User: What is the target, and where does the minibinder sit on it?

Advisor: The target is acyl carrier protein from Gammaproteobacteria, a small protein that carries growing acyl chains. The site is mostly helical, with a neighboring loop, and mixes hydrophobic and charged side chains. All structures and outcomes here are computed, so stronger or weaker binding is a prediction rather than a measurement.

User: Here is the target: MSTDTAMSASTSTGTSTDTPVSREAIFAQVRKILVELFEIDAGDIHPEARLYEDLDIDSIDAVDLVVELKQFTGRRVNPEDFKSVRSINDVVTAVERLMQR

And here is the starting binder: SLYRRKMRRAMAKILAALRGAGGRSLEEVFEEEVDRILDEELESEEMKRRIRRLLYEEREFFFMFARAQ

Folding the sequences together gives this model.
Amino acid sequence: MSTDTAMSASTSTGTSTDTPVSREAIFAQVRKILVELFEIDAGDIHPEARLYEDLDIDSIDAVDLVVELKQFTGRRVNPEDFKSVRSINDVVTAVERLMQR
Amino acid sequence: SLYRRKMRRAMAKILAALRGAGGRSLEEVFEEEVDRILDEELESEEMKRRIRRLLYEEREFFFMFARAQ
Repeated sequence: MSTDTAMSASTSTGTSTDTPVSREAIFAQVRKILVELFEIDAGDIHPEARLYEDLDIDSIDAVDLVVELKQFTGRRVNPEDFKSVRSINDVVTAVERLMQR
Repeated sequence: SLYRRKMRRAMAKILAALRGAGGRSLEEVFEEEVDRILDEELESEEMKRRIRRLLYEEREFFFMFARAQ
């Protein structure tokens, strides 16, 4: 019984287990963590939002965030990985880099 | 939650101690202060062990934040 490969018309638009995690997926996870852990309004979480100035995330909050990101990525997170992180976009970039190692 | 509040208070106190280290090494101050702070803030031995583990695992972040002030 030959089957047509018409299922190739189904474009893979989501994240799969065999592909790198997309920046969109990382952003969604970071946003989820921020809402759940710090009760930040989801509407205030956008790529340009600054962690300390805009979202009131201090150094103690940053440690909480790092712990959650370690669980999400399964990767070791060192201070150097977050040294220059200031905005949500910076967090996403840092996580993306962790997952590529 | 009570755990998260106690954890955050312990973290804030350790960070403050590190920022006040003066010429002493941050590792030395950390080793001196961590158990004193946990005993001050917590009664539950289980909670102390859990938070102690977190503080030690993440100590290099506390050192970085203390230097960056």

How do they meet?

Advisor: On binder helix 1, Arg4 and Arg8 form salt bridges with the target's Asp64, and Arg8 also with Asp61, while Met11 and Leu15 rest on target Ile60. On helix 3, Phe61, Phe62 and Phe65 cover a surface that includes the target's Val63, Val66 and Pro79.

User: What happens with F61W and F65W?

Advisor: Predicted binding is much weaker, with no reliable pose. Binder Phe61 originally lies against target Val66 and the Val77 to Pro79 stretch, and Phe65 against Ser59, Ala62 and Val63. Two tryptophans may be too bulky together.

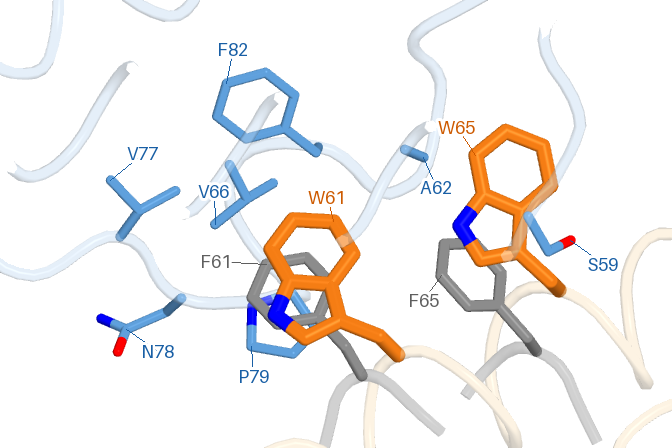
F61W and F65W near target Ser59, Val66 and Pro79, with old side chains gray, new ones orange and target residues blue. Throughout, dashed lines are the polar contacts of just the one model drawn; some don't hold up in repeat predictions, and the text doesn't count them.

User: And E40R with L54I?

Advisor: This variant is predicted to bind much more weakly. Binder position 40, on helix 2, has no consistent target contact either way, and position 54, on helix 3, still only grazes target Val67. Binder Phe65 loses target Ala62, but the contacts hardly explain so large a drop.

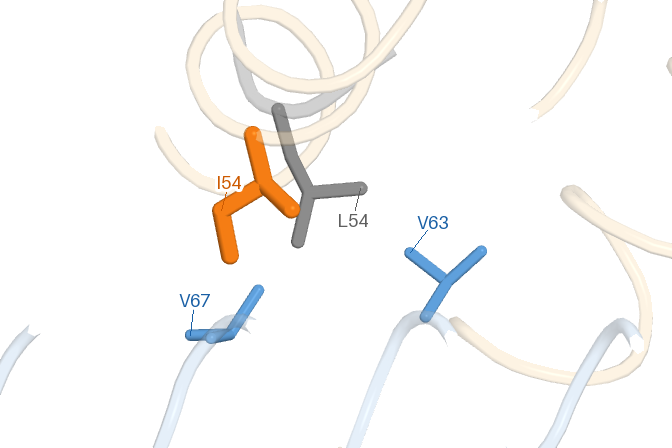
L54I beside target Val63 and Val67.

User: What about A12L?

Advisor: It makes predicted binding far weaker. Ala12, on binder helix 1, just brushes target Ile60, and with leucine the complex cannot be placed reliably. There may be little room here.

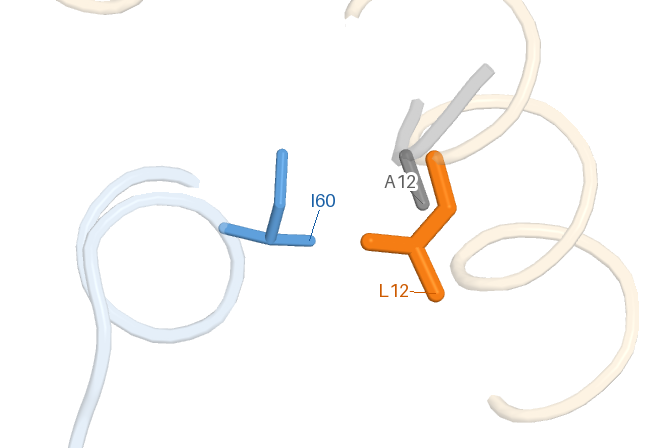
A12L beside target Ile60.

User: How do L15I and R19G fare?

Advisor: Much weaker binding is predicted, and the pose is uncertain. Binder Leu15 originally rests on target Ile60, and Arg19 grazes Ser59. Isoleucine and especially glycine favor helices less, so either could unsettle helix 1.

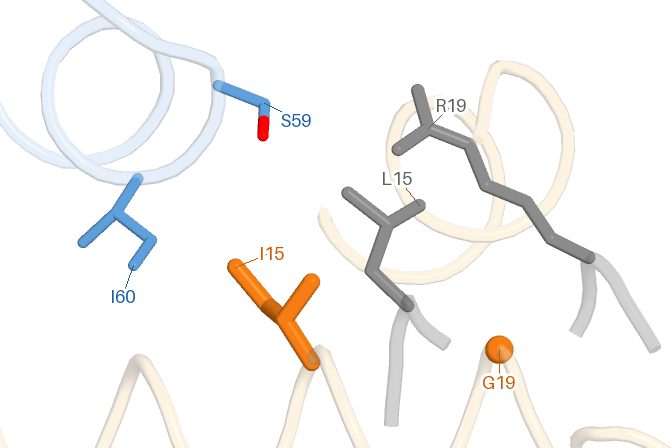
L15I and R19G near target Ser59 and Ile60.

User: What do E58D and F65Y do?

Advisor: Predicted binding becomes much weaker, and the binder shifts. Its Asp58 keeps the salt bridge to target Lys70 but loses Glu58's packing on Val63 and Val67. Tyr65 keeps target Ser59, trading Ala62 and Val63 for Ile60. Binder Tyr3 gains contacts, but Arg4 and Arg8 lose their bridges to target Asp64. The shorter aspartate may cover the valines poorly, though neither change is isolated.

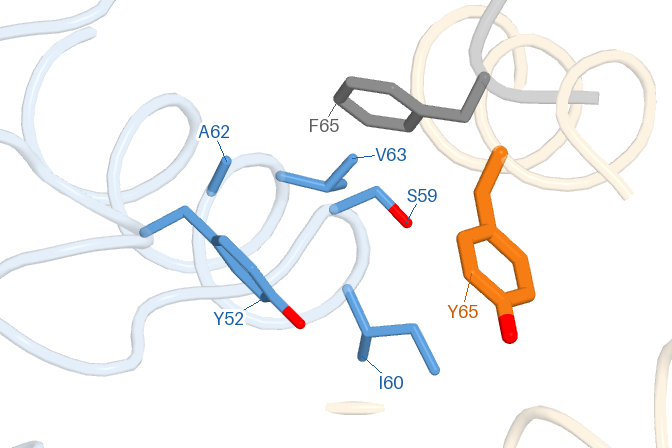
F65Y among target Tyr52, Ser59, Ile60, Ala62 and Val63.

User: And A12N with E58R?

Advisor: The prediction is much weaker binding, without a dependable pose. Asparagine adds bulk near target Ile60, while arginine puts a positive charge where binder Glu58 pairs with target Lys70. Either could be responsible.

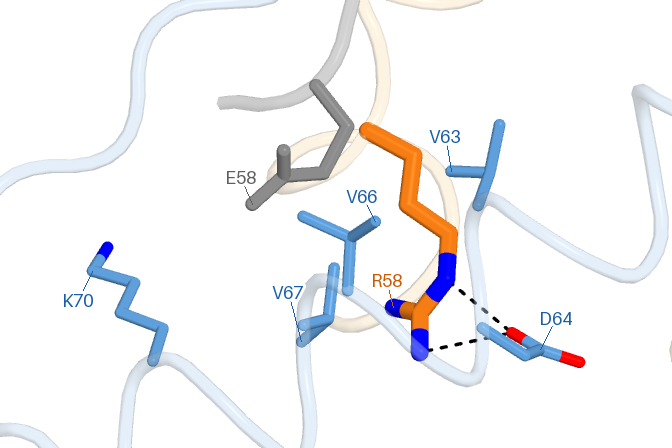
E58R near target Val63, Val67 and Lys70.

User: What comes of R8N and F65L?

Advisor: Predicted binding is far weaker, and no trustworthy pose emerges. Asparagine cannot reproduce binder Arg8's salt bridges to target Asp61 and Asp64, and leucine removes the ring over Ala62 and Val63. Both losses plausibly matter.

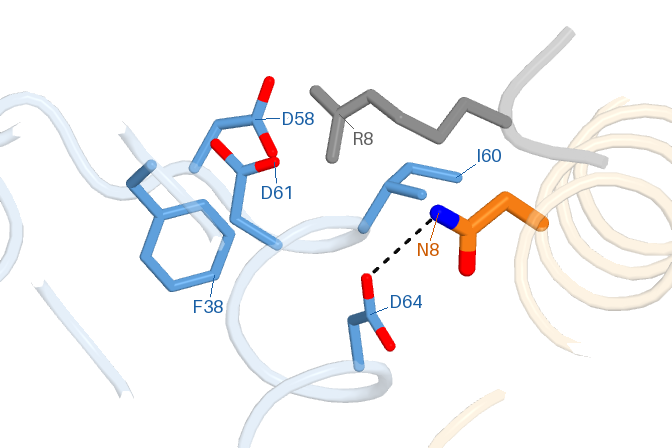
R8N near target Ile60, Asp61 and Asp64.

User: What about M64N?

Advisor: That change leaves predicted binding much weaker and the pose unresolved. Met64, on binder helix 3, originally leans on target Pro79. Short, polar asparagine probably covers the proline ring poorly, and it also favors helices less.

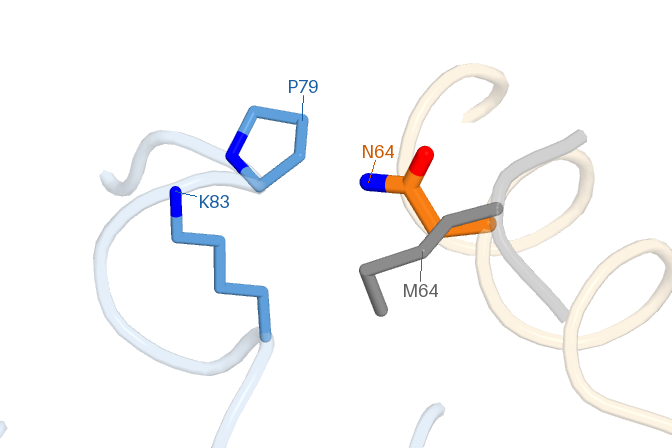
M64N near target Pro79 and Lys83.

User: How about R8E with F61W?

Advisor: Binding is predicted to be weaker. Binder Glu8 still touches target Ile60, but the salt bridges disappear and its negative charge sits near Asp64. Trp61 keeps the old ring's contacts, adding target Phe82 and a hydrogen bond to the Val77 backbone. Since the larger ring can fit, charge repulsion is the likelier cost.

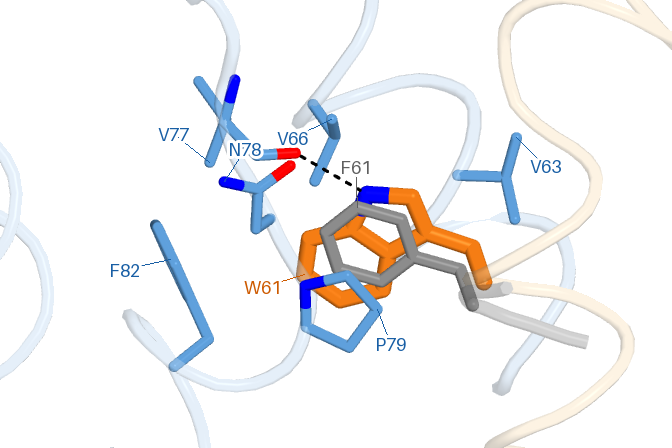
F61W near target Val66, Val77, Pro79 and Phe82.

User: And L54Y with F62L?

Advisor: Far weaker binding is expected, with no clear placement. Binder Leu54 originally grazes target Val67, and Phe62 lies on Val63. Added bulk at the first or a lost ring at the second could spoil the fit.

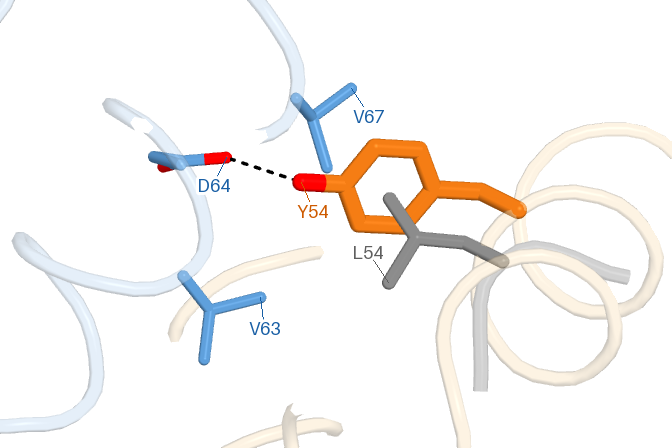
L54Y near target Val63, Asp64 and Val67.

User: What does A12H do?

Advisor: Predicted binding comes out much weaker. Binder His12 presses on target Ile60 more than alanine does, and Leu54 gains packing on Val67. However, binder Arg8 loses both Ile60 and its bridge to Asp64, suggesting that histidine crowds this neighbor aside.

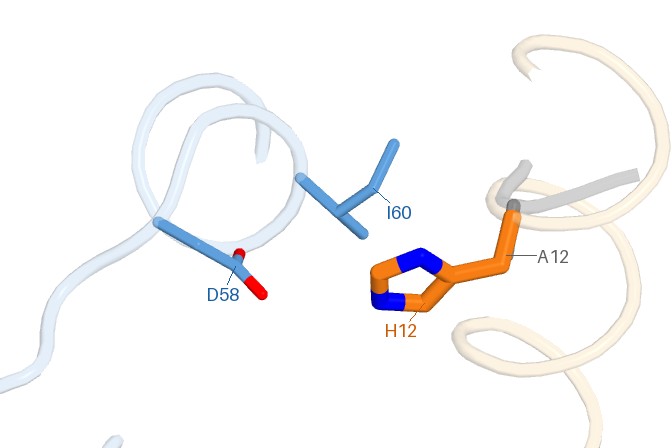
A12H near target Asp58 and Ile60.

User: What about R4V and F61I?

Advisor: Together they give much weaker predicted binding and an unreliable pose. Binder Arg4 originally rests on target Leu37 and pairs with Asp64, a bridge valine cannot make. Isoleucine also removes the ring facing the target's loop, so the cause is ambiguous.

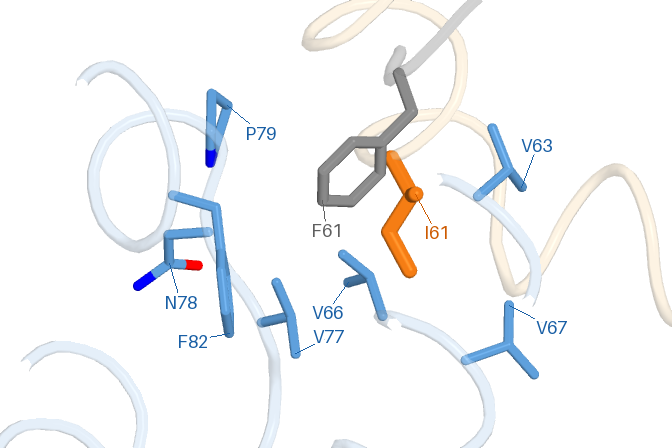
F61I near target Val66, Val77, Asn78 and Pro79.

User: And R4Y with E58R?

Advisor: Predicted binding is far weaker, and the binder's position is in doubt. Tyrosine removes a charged partner for target Asp64, and arginine may repel target Lys70. Their effects cannot be separated.

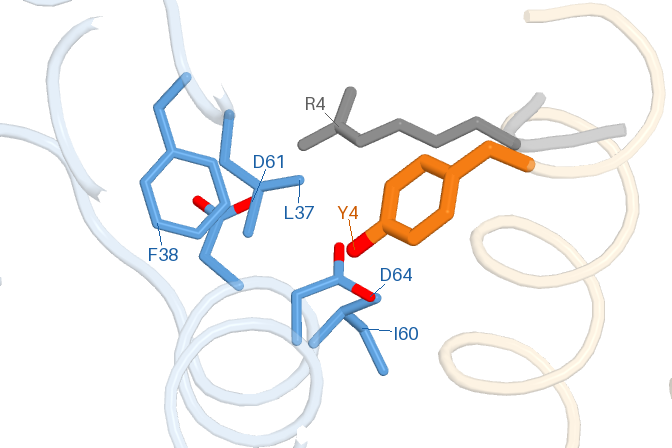
R4Y, laid onto the earlier design's pose, near target Leu37, Asp61 and Asp64.

User: What happens with E58Y and F65Y?

Advisor: Predicted binding is stronger, making this the best design so far, and both changes carry forward. Binder Tyr58 keeps target Val63 and Val67 and adds Val66, while binder Glu57 takes over the bridge to Lys70. Tyr65 retains phenylalanine's contacts. Because F65Y also appears with E58D, the contrast suggests that a ring covers these valines better than a short acid, though each tyrosine's share is unknown.

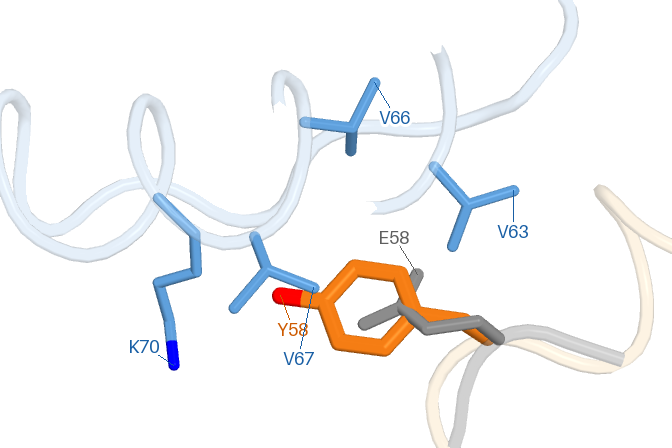
E58Y near target Val63, Val66, Val67 and Lys70.

User: What about F61Y on that design?

Advisor: Stronger binding is predicted, so F61Y joins the best design so far. Binder Tyr61 keeps the old packing, reaches target Phe82 and hydrogen bonds to the backbone of Val77 and Asn78. Its hydroxyl probably suits the loop's exposed polar groups. Binder Tyr58 also gains target Arg76, and Tyr65 gains a hydrogen bond to target Tyr52.

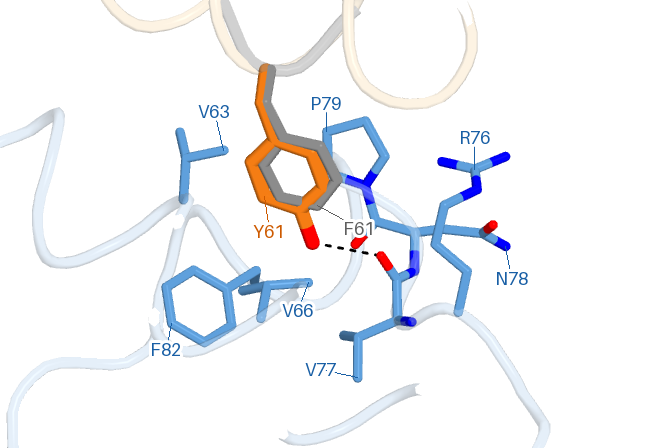
F61Y near target Val66, Val77, Asn78, Pro79 and Phe82.

User: How do A12S and L54Y fare?

Advisor: Against the best design so far, predicted binding is much weaker, with no credible pose. Serine adds polarity beside target Ile60, and tyrosine replaces a leucine that now rests on target Val67. Both variants containing L54Y fare badly, but neither isolates it.

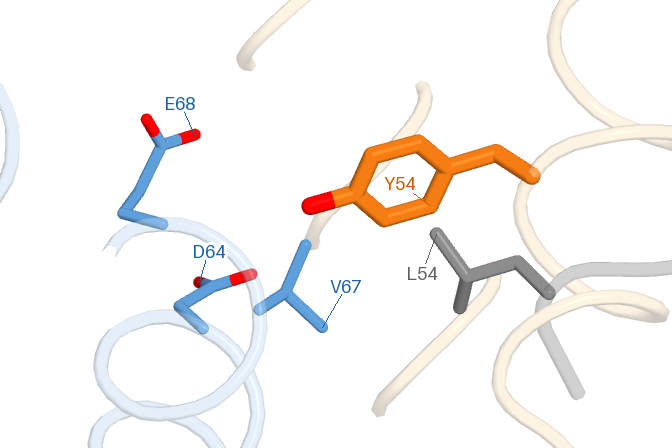
L54Y near target Asp64, Val67 and Glu68.

User: And R8F?

Advisor: It is predicted to bind far more weakly, and the pose is uncertain. Phenylalanine could cover target Ile60 but cannot pair with Asp61 or Asp64. Along with the asparagine and glutamate variants, this suggests that binder position 8 needs positive charge.

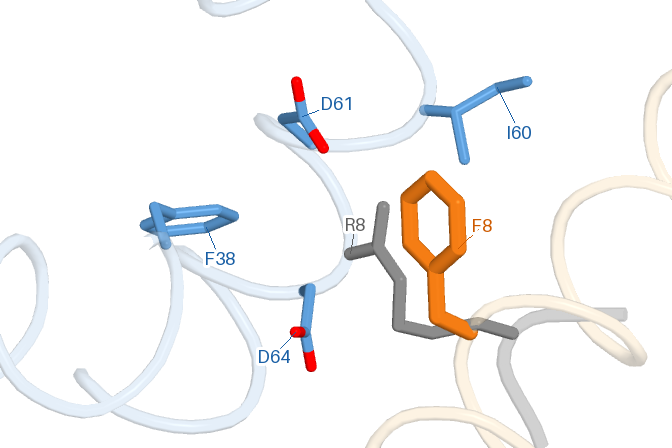
R8F near target Phe38, Ile60, Asp61 and Asp64.

User: What about E57M with E60Q?

Advisor: Much weaker binding is the prediction, with no dependable pose. In the best design so far, binder Glu57 pairs with target Lys70 and touches Arg76, whereas Glu60 only skims Pro79. Losing the salt bridge seems the likelier cause, though both charges go together.

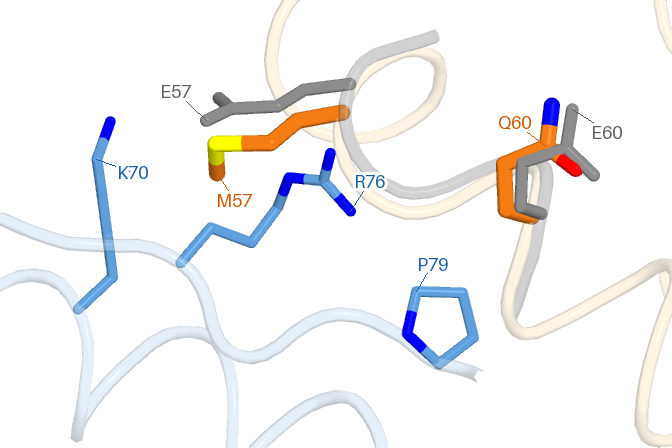
E57M and E60Q, laid onto the earlier design's pose, near target Lys70, Arg76 and Pro79.

User: Which design is best overall?

Advisor: The one with E58Y, F61Y and F65Y. Its modelled interface is confident, and its predicted binding is much stronger than the starting binder's.

Its sequence is: SLYRRKMRRAMAKILAALRGAGGRSLEEVFEEEVDRILDEELESEEMKRRIRRLLYEYREYFFMYARAQ

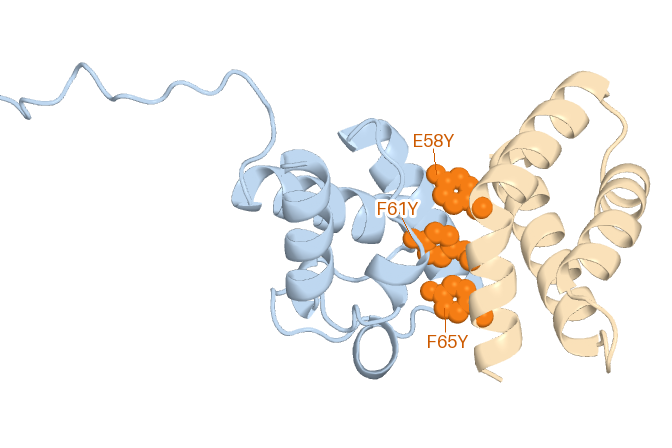
The final complex, with the target pale blue, the binder pale orange and side chains that differ from the start as orange spheres.

User: What does this target want from a binder?

Advisor: The predictions favor arginines at binder positions 4 and 8, facing the target's acidic patch around Asp64, and glutamate at 57, facing Lys70. They favor tyrosines at 58, 61 and 65, covering the target's valines, with Tyr61 bonding to the loop backbone and Tyr65 to target Tyr52. Hydrophobic binder residues complete the interface: Met11 and Leu15 on target Ile60, Leu54 on Val67, Phe62 on Val63 and Met64 on Pro79.

They disfavor removing the charge at binder position 8, enlarging Ala12 and putting asparagine at 64. Less certainly, since the evidence comes from paired changes, they argue against aspartate or arginine at 58, tyrosine at 54 and nonaromatic residues at 61, 62 or 65.